# Mutating a minibinder against a DinB-like domain-containing protein

The target was a DinB-like domain-containing protein, or possibly one domain of it: MKKTFKEFASACEEVLKLQGVPEEKLCEPIQEGKWSVREIIGHLYYWDKFNLERMLPDMHDGADLRKFPDHDEHNAEAISFLQDEPVEAIVDRFVETRQVLTGKLVSLDGNMRFTIGGGKRKLSVESFTKIFVKHDTHHLKQIAEKLSEN

The starting design was a 77-residue minibinder: MTNKERAKKIVELFEQNKESAFDFIEEFVFSSTEGGSFQLLFELMDLIDIYDEDGNFTPEELEKKLEEILEKYNVKF

In silico complex, binder last:
């Protein structure tokens, strides 16, 4: 498995470290007016769900995949979709979905090239995945900083 | 930093190397909104790749087009 896919899968291990952290801590906003850790994990899950259901099924050499949705609308949908879920359930959803998504990404032809939304930028499965690895890194840093507060 | 300043910065970084421009774009997109806009990210990077491959327009025109994309998404930082 290439390094990028290992990095993508490794977010599961980082999120599972939240087991044992009190739920009330995970539900506190990381900063006034910002998401909580719970909402950040839900956000990561909901993008994985989108990719698994809407982007990967159309991936083939020469494909032009759909545009990414508006981020404000997609974020609001994630909040609404998960609003009644305890943080433990959201963690389980993320881990399960990320594992399935990683397996599918690894199984796709590494030589395929595709575009998104009528653009000219040609992506491989790996370069597409790398964008979400960087997105994970940004959010996992936010989580780590919140949980390390003295 | 205004969108005009961001567009200028992207052009400046690209003149050093394309990877520096991409790193800056990723950093501000992911940090500027909750979760960042992947569509904004891809549109900015697509324009950079077009400019890099074709070079059919000037750095000033690139800066203007980058600013237009940023304004389209109403990005505030």
């Amino acid at each position: 498995m290439k390094k990028t896919f290992k990095e993508f899968a490794s977010a599961c291990e980082e999120v599972l470290k939240l087991q044992g952290v009190p739920e009330e801590k995970l539900c506190e906003p990381i900063q006034e007016g910002k998401w909580s850790v719970r909402e950040i994990i839900g956000h990561l899950y909901y993008w994985d769900k989108f990719n698994l259901e809407r982007m990967l099924p159309d991936m083939h050499d020469g494909a032009d995949l759909r545009k990414f949705p508006d981020h404000d609308e997609h974020n609001a949908e994630a909040i609404s979709f998960l609003q009644d879920e305890p943080v433990e359930a959201i963690v389980d959803r993320f881990v399960e979905t990320r594992q399935v998504l990683t397996g599918k990404l690894v199984s796709l032809d590494g030589n395929m090239r595709f575009t998104i939304g009528g653009g000219k930028r040609k992506l491989s499965v790996e370069s597409f995945t790398k964008i979400f690895v960087k997105h994970d890194t940004h959010h996992l840093k936010q989580i780590a900083e919140k949980l390390s507060e003295n | 930093m205004t969108n005009k300043e961001r567009a200028k910065k992207i052009v400046e970084l690209f003149e050093q190397n394309k990877e520096s421009a991409f790193d800056f774009i990723e950093e501000f997109v992911f940090s500027s909104t909750e979760g960042g806009s992947f569509q904004l990210l891809f549109e900015l990077m697509d324009l950079i790749d077009i400019y890099d491959e074709d070079g059919n327009f000037t750095p000033e025109e690139l800066e203007k087009k980058l600013e237009e994309i940023l304004e389209k998404y109403n990005v505030k930082f």

The site on the target combined hydrophobic residues (Trp47, Phe68, Ile131, Phe132), several histidines and a loop carrying the positively charged Lys120 and Arg121. The binder met it with helix 2, helix 3 and the loop between them.

Every structure and outcome here was computed, and nothing was measured in a binding experiment. Each trial mutated the best design so far and was compared with it.

## Trial 1: Asp23Glu

Asp23Glu made no real predicted difference and was not kept. In binder helix 2, Asp23 only grazed the target's Lys134, and the longer glutamate found no steady partner.

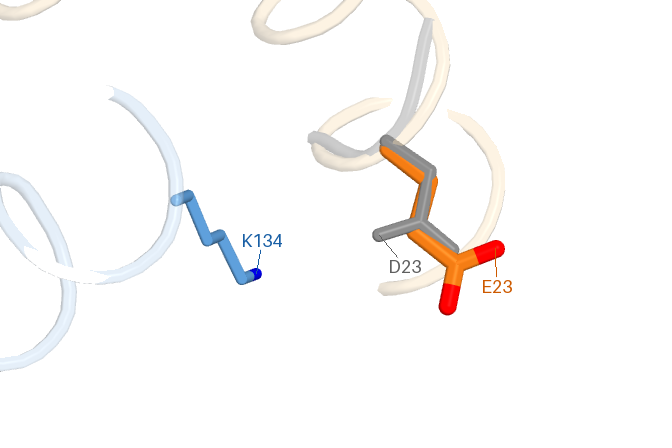
Asp23Glu near target Lys134, with the old side chain in gray, the new one in orange and the target in blue. The close-ups each come from a single predicted structure, whose polar contacts are dashed; the description keeps to bonds found in a majority of the models.

## Trial 2: Phe30Asn + Gly35Gln + Gln39Leu

Phe30Asn + Gly35Gln + Gln39Leu caused a large predicted loss. The binder's Phe30 had rested against target Lys134, His135 and His138, its Gly35 backbone had hydrogen-bonded to His135, and its Gln39 had bonded to the backbone of target Phe68. The mutant could not be placed reliably on the target. A glutamine may not fit where a glycine sat, but no single mutation can be blamed.

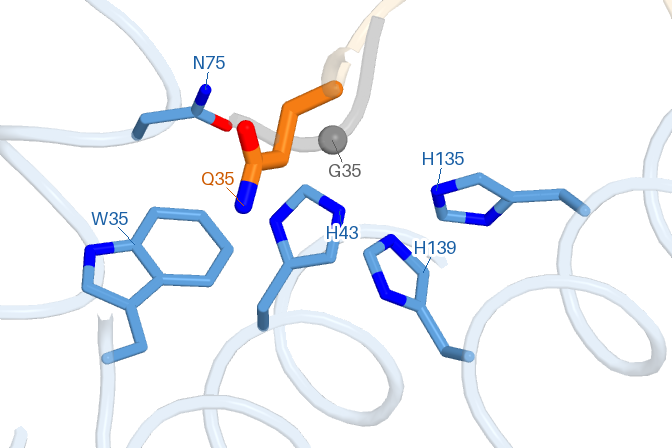
Gly35Gln among target Trp35, His43, Asn75, His135 and His139.

## Trial 3: Phe38Trp

Phe38Trp, in binder helix 3, gave a predicted loss. Both rings contacted target Trp47, Phe68, Ile131, Phe132 and His135. With tryptophan, however, binder Gln39 lost its hydrogen bond to target Phe68, and binder Asp46 no longer lay against target Arg121. The larger ring may have nudged the helix out of position.

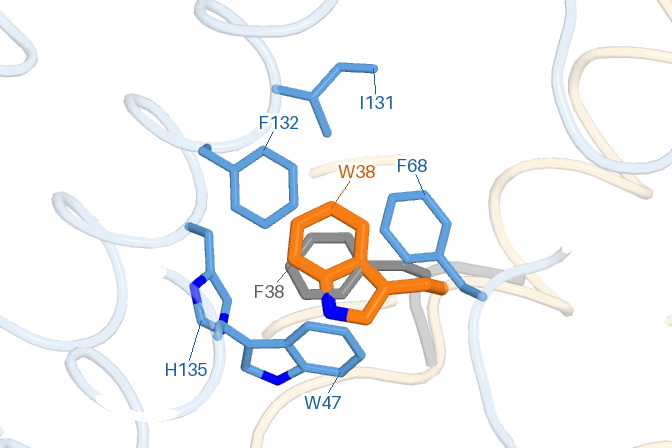
Phe38Trp among target Trp47, Phe68, Ile131, Phe132 and His135.

## Trial 4: Phe30Gln

The prediction was about level after Phe30Gln, so the phenylalanine stayed in helix 2. Glutamine gave up the ring's packing against target Lys134 and His138, but kept the His135 contact and the backbone bond to His138. It also hydrogen-bonded to the backbone of target Ile131, which may have compensated.

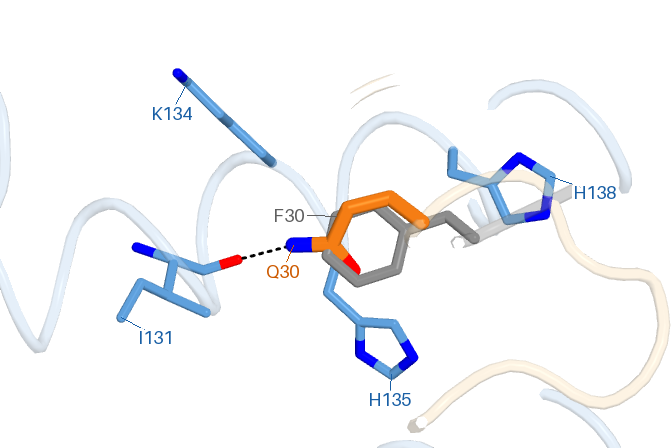
Phe30Gln with target Ile131, Lys134, His135 and His138.

## Trial 5: Glu34Met

Glu34Met brought neither a predicted gain nor a loss and was set aside. Both versions of this binder loop residue leaned on target Trp35. The backbone hydrogen bond to target Asn75 disappeared, apparently at little net cost.

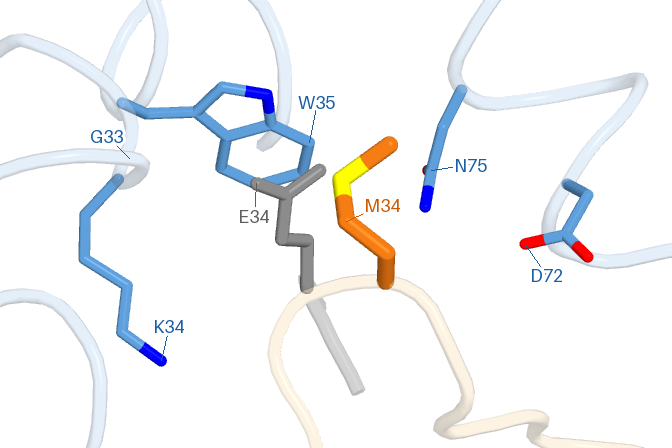
Glu34Met near target Lys34, Trp35, Asp72 and Asn75.

## Trial 6: Glu53Lys

Glu53Lys left the prediction essentially unchanged and was dropped. Neither side chain at this helix 3 position held a contact with the target, which probably explains why reversing the charge mattered so little.

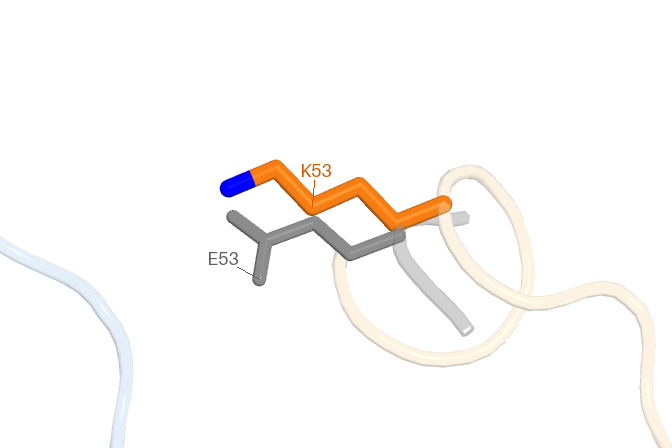
Glu53Lys, with no target residue close enough to draw.

## Trial 7: Asp46Leu

Asp46Leu led to a predicted loss. From binder helix 3, the aspartate had nestled against target Gly119, Lys120 and Arg121 and hydrogen-bonded to the backbone at Lys120 and Arg121. Leucine touched only Gly119, and binder Ile50 also came away from target Lys120. A hydrocarbon side chain cannot accept hydrogen bonds, so the helix likely lost its hold on this loop.

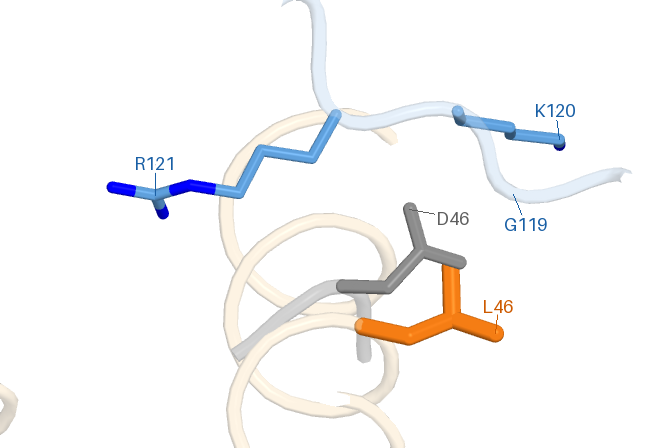
Asp46Leu beside target Gly119, Lys120 and Arg121.

## Trial 8: Phe22Tyr

Phe22Tyr was neutral in the prediction and was not adopted. With or without the hydroxyl, this helix 2 ring merely brushed target Arg121.

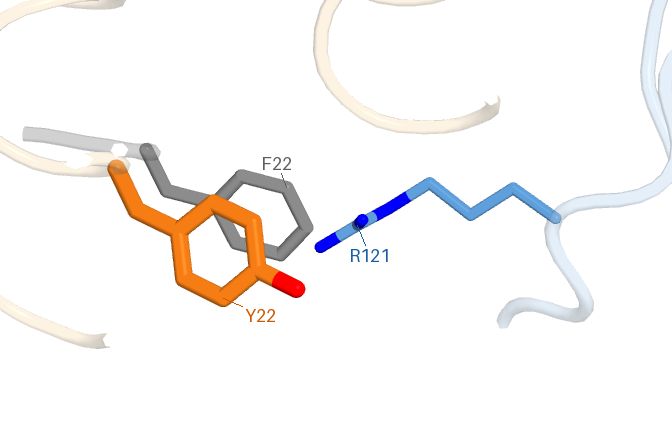
Phe22Tyr near target Arg121.

## Trial 9: Glu34Phe + Phe38Asn + Gln39Tyr

Glu34Phe + Phe38Asn + Gln39Tyr produced a large predicted loss, and no trustworthy arrangement of the complex emerged. Replacing binder Phe38 with a small polar residue plausibly left the hydrophobic pocket around target Trp47 and Phe132 unfilled. Binder Glu34 and Gln39 had also been in contact with the target, so their mutations may have contributed.

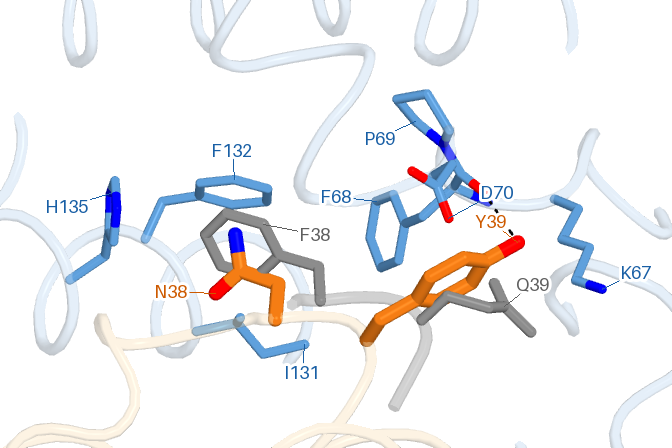
Phe38Asn + Gln39Tyr with target Lys67, Phe68, Ile131, Phe132 and His135.

## Trial 10: Ser31Gln

With Ser31Gln the prediction hardly moved, and the starting design remained the best so far. Glutamine reached from helix 2 to lie against target His138, which serine had scarcely met. Meanwhile, binder Asp46 lost its packing against target Arg121.

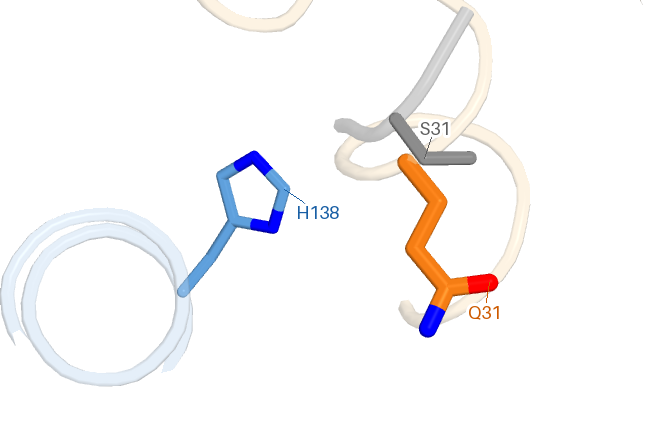
Ser31Gln beside target His138.

## Trial 11: Leu41Val

Leu41Val delivered a predicted gain and was carried forward. In helix 3, leucine had made only glancing contact with target Ile131, and the shorter valine had no lasting contact at all. The contacts do not explain this gain.

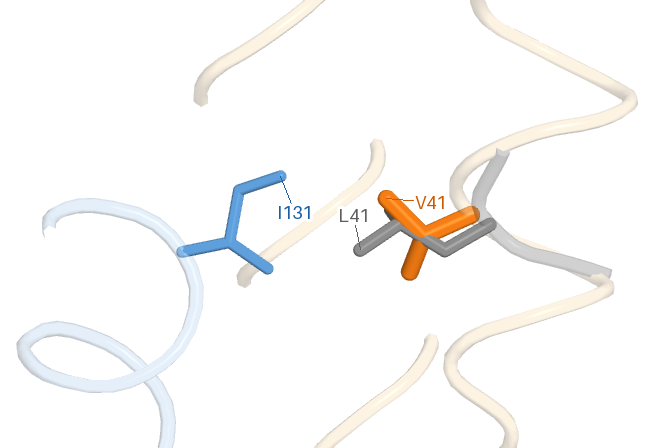
Leu41Val near target Ile131.

## Trial 12: Glu26Met

Glu26Met gave a predicted gain and joined Leu41Val in the best design so far. The glutamate in helix 2 had formed a salt bridge with target Lys134. Methionine gave that up, but still lay along the lysine and also reached target Ile131. A flexible, nonpolar side chain may suit this edge of the hydrophobic patch better than a charged one.

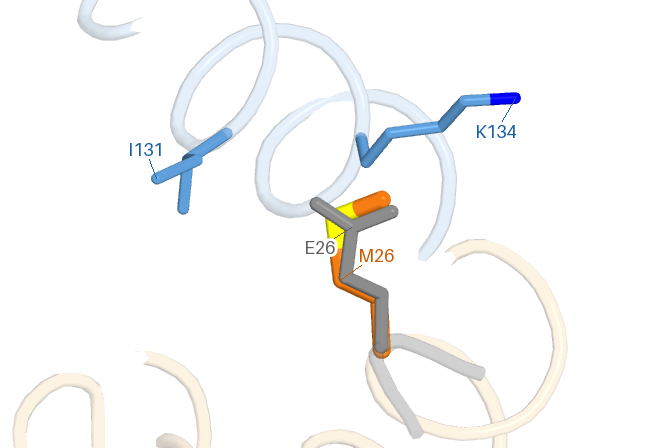
Glu26Met with target Ile131 and Lys134.

## Trial 13: Leu13Asn + Asp23Glu + Ser37Asp

Leu13Asn + Asp23Glu + Ser37Asp yielded no appreciable predicted change, and the set was not retained. Position 13, in binder helix 1, had no steady target contact either way. Binder Asp23 by now formed a salt bridge with target Lys134, which glutamate preserved. In the binder's loop, Asp37 added a hydrogen bond to target His71, where serine had only touched it. Any benefit was either small or offset.

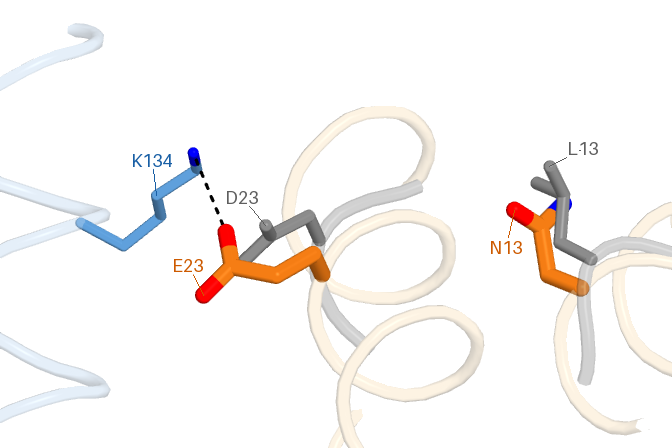
Asp23Glu + Leu13Asn, shown with target Lys134.

## Trial 14: Met26Asp + Ser37His + Asp49Tyr

Met26Asp + Ser37His + Asp49Tyr resulted in a large predicted loss. Binder Asp26 formed a salt bridge with target Lys134 but lacked methionine's packing, while His37 touched target His71 as serine had. In helix 3, Tyr49 lay against target Lys120 and Arg121 without aspartate's salt bridge to the arginine. The salt bridge from binder Glu19 to target Lys130 also went. Lost packing and lost charge pairing could both have mattered.

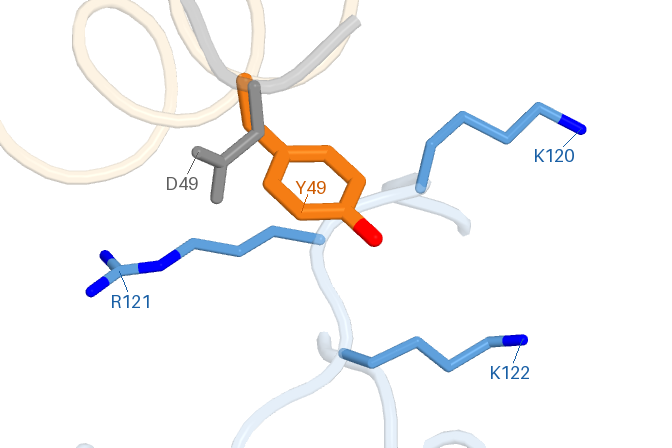
Asp49Tyr beside target Lys120, Arg121 and Lys122.

## Trial 15: Glu19Asp + Gln39Val + Val75Gln

For Glu19Asp + Gln39Val + Val75Gln, the outcome was a predicted loss. The shorter Asp19 in binder helix 2 no longer paired with target Lys130. Binder Val39 touched target Phe68, but lost glutamine's hydrogen bond to that residue's backbone and its contact with Lys67. Position 75 in binder helix 4 had no stable contact before or after. The missing polar interactions are a likely cause, though they were not tested separately.

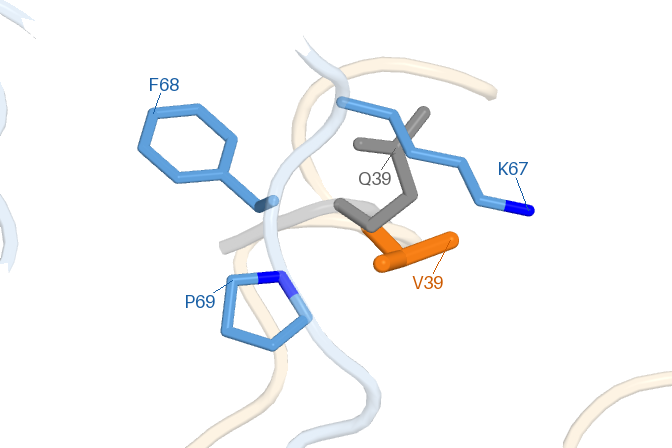
Gln39Val with target Lys67, Phe68 and Pro69.

## Trial 16: Phe38Pro

Phe38Pro came out as a predicted loss. Proline still met target Trp47, Phe68 and Phe132 but fell short of Ile131 and His135. The binder also lost the Asp23 salt bridge, the contact from Met26 to target Ile131 and a backbone bond from Gly35 to target His43. Proline fills less space and restricts the backbone, and either property could have unsettled the interface.

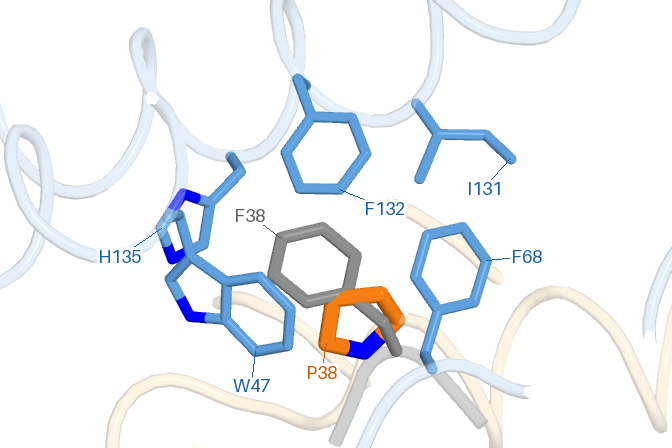
Phe38Pro among target Trp47, Phe68, Ile131, Phe132 and His135.

## Trial 17: Phe38Arg

Phe38Arg brought a large predicted loss. Arginine kept most of the ring's neighbours and even hydrogen-bonded to target His135, but it lost target Ile131, and binder Gly35 lost its bond to target His43. Placing a positive charge in a largely hydrophobic pocket probably cost much more than the new bond returned.

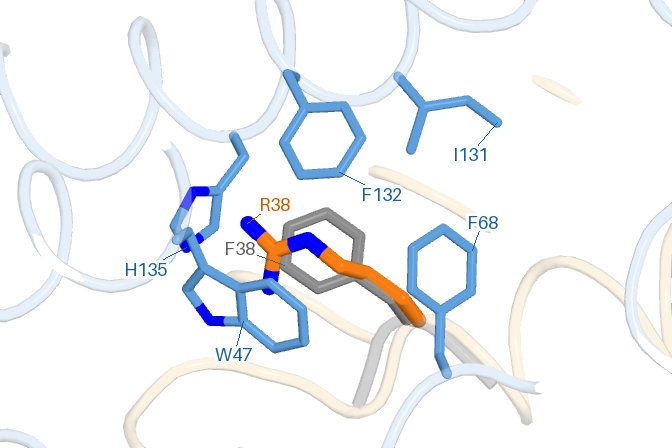
Phe38Arg among target Trp47, Phe68, Ile131, Phe132 and His135.

## Trial 18: Glu34Pro + Ser37Asp + Phe42Tyr

Glu34Pro + Ser37Asp + Phe42Tyr earned a predicted gain, and all three were carried forward. In helix 3, Phe42 had contacted target Phe68, Ile116 and Leu123. Tyrosine left Phe68, added Gly119 and Arg121, and hydrogen-bonded to the target backbone at Ile116 and Arg121, as a hydroxyl can by both donating and accepting.

Binder Asp37 again bonded to target His71. Binder Pro34 kept the backbone bond to target Asn75 and may have stiffened the loop, although it gave up a salt bridge with target Lys34 and contact with Trp35. Tyrosine's new bonds are an appealing explanation, since Ser37Asp had also appeared in a neutral set, but the gain can only be assigned to the combination.

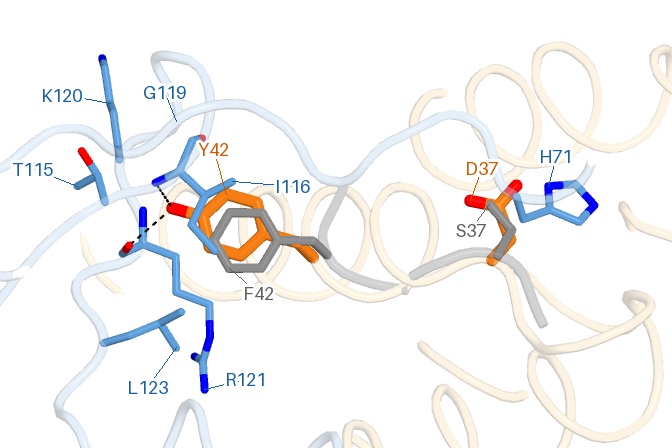
Phe42Tyr + Ser37Asp with target His71, Ile116, Gly119, Arg121 and Leu123.

## Trial 19: Phe38Pro

Phe38Pro, now made in the updated design, again gave a predicted loss. As before, proline did not reach target Ile131 or His135, binder Asp23 lost its salt bridge and binder Met26 parted from Ile131. New backbone bonds from the binder's loop to target His71 replaced the Asp37 bond, but apparently could not make up for the underfilled pocket.

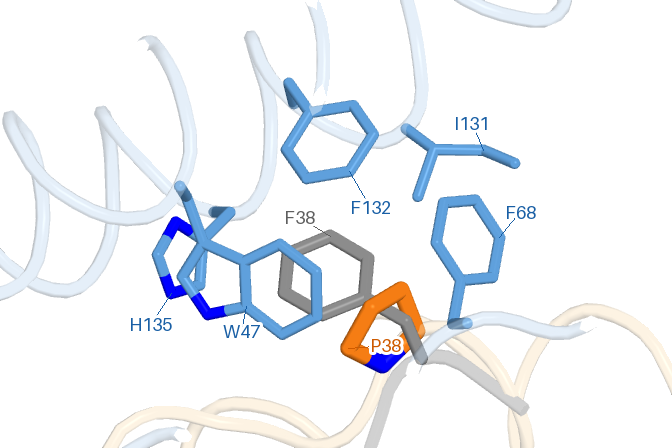
Phe38Pro with target Trp47, Phe68, Ile131, Phe132 and His135.

## The final design: Glu26Met + Glu34Pro + Ser37Asp + Leu41Val + Phe42Tyr

The best design overall came from trial 18 and included the mutations kept in trials 11 and 12. It showed a large predicted gain over the start, and its interface was modelled with confidence.

Its sequence was: MTNKERAKKIVELFEQNKESAFDFIMEFVFSSTPGGDFQLVYELMDLIDIYDEDGNFTPEELEKKLEEILEKYNVKF

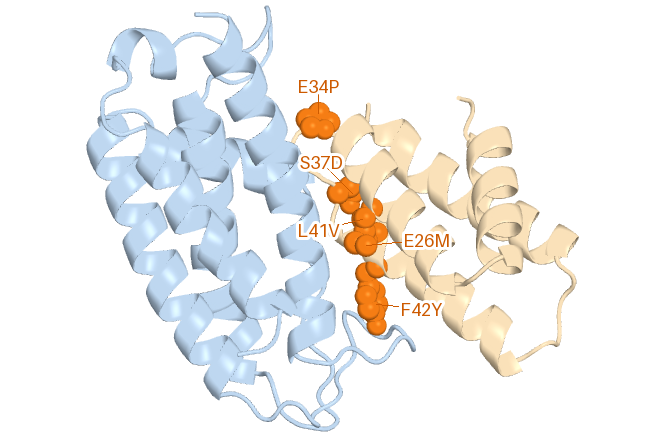
The final complex, with the target in pale blue, the binder in pale orange and the side chains that differ from the start as orange spheres.

## What this target wants from a binder

The predictions favored phenylalanine at binder position 38, in the pocket formed by target Trp47, Phe68, Ile131, Phe132 and His135. The bulkier tryptophan, the smaller proline and especially the charged arginine all fared worse.

Around that anchor, they favored helix 3 side chains that hydrogen-bond to the target's backbone. Asp46 had the most direct support, while Gln39 and Tyr42 were tested only in combinations, as was Asp49 with its salt bridge to target Arg121.

In helix 2, methionine was preferred to glutamate at position 26, beside target Ile131 and Lys134, and position 30 accepted phenylalanine or glutamine. The favored binder loop held Pro34, Gly35 and Asp37, though their separate contributions remained unknown. Valine was favored at binder position 41 for reasons the contacts did not reveal.

The predictions argued against resizing or charging the anchor at position 38, and against putting nonpolar side chains at position 46 and probably 39, where the target offers its backbone for hydrogen bonding.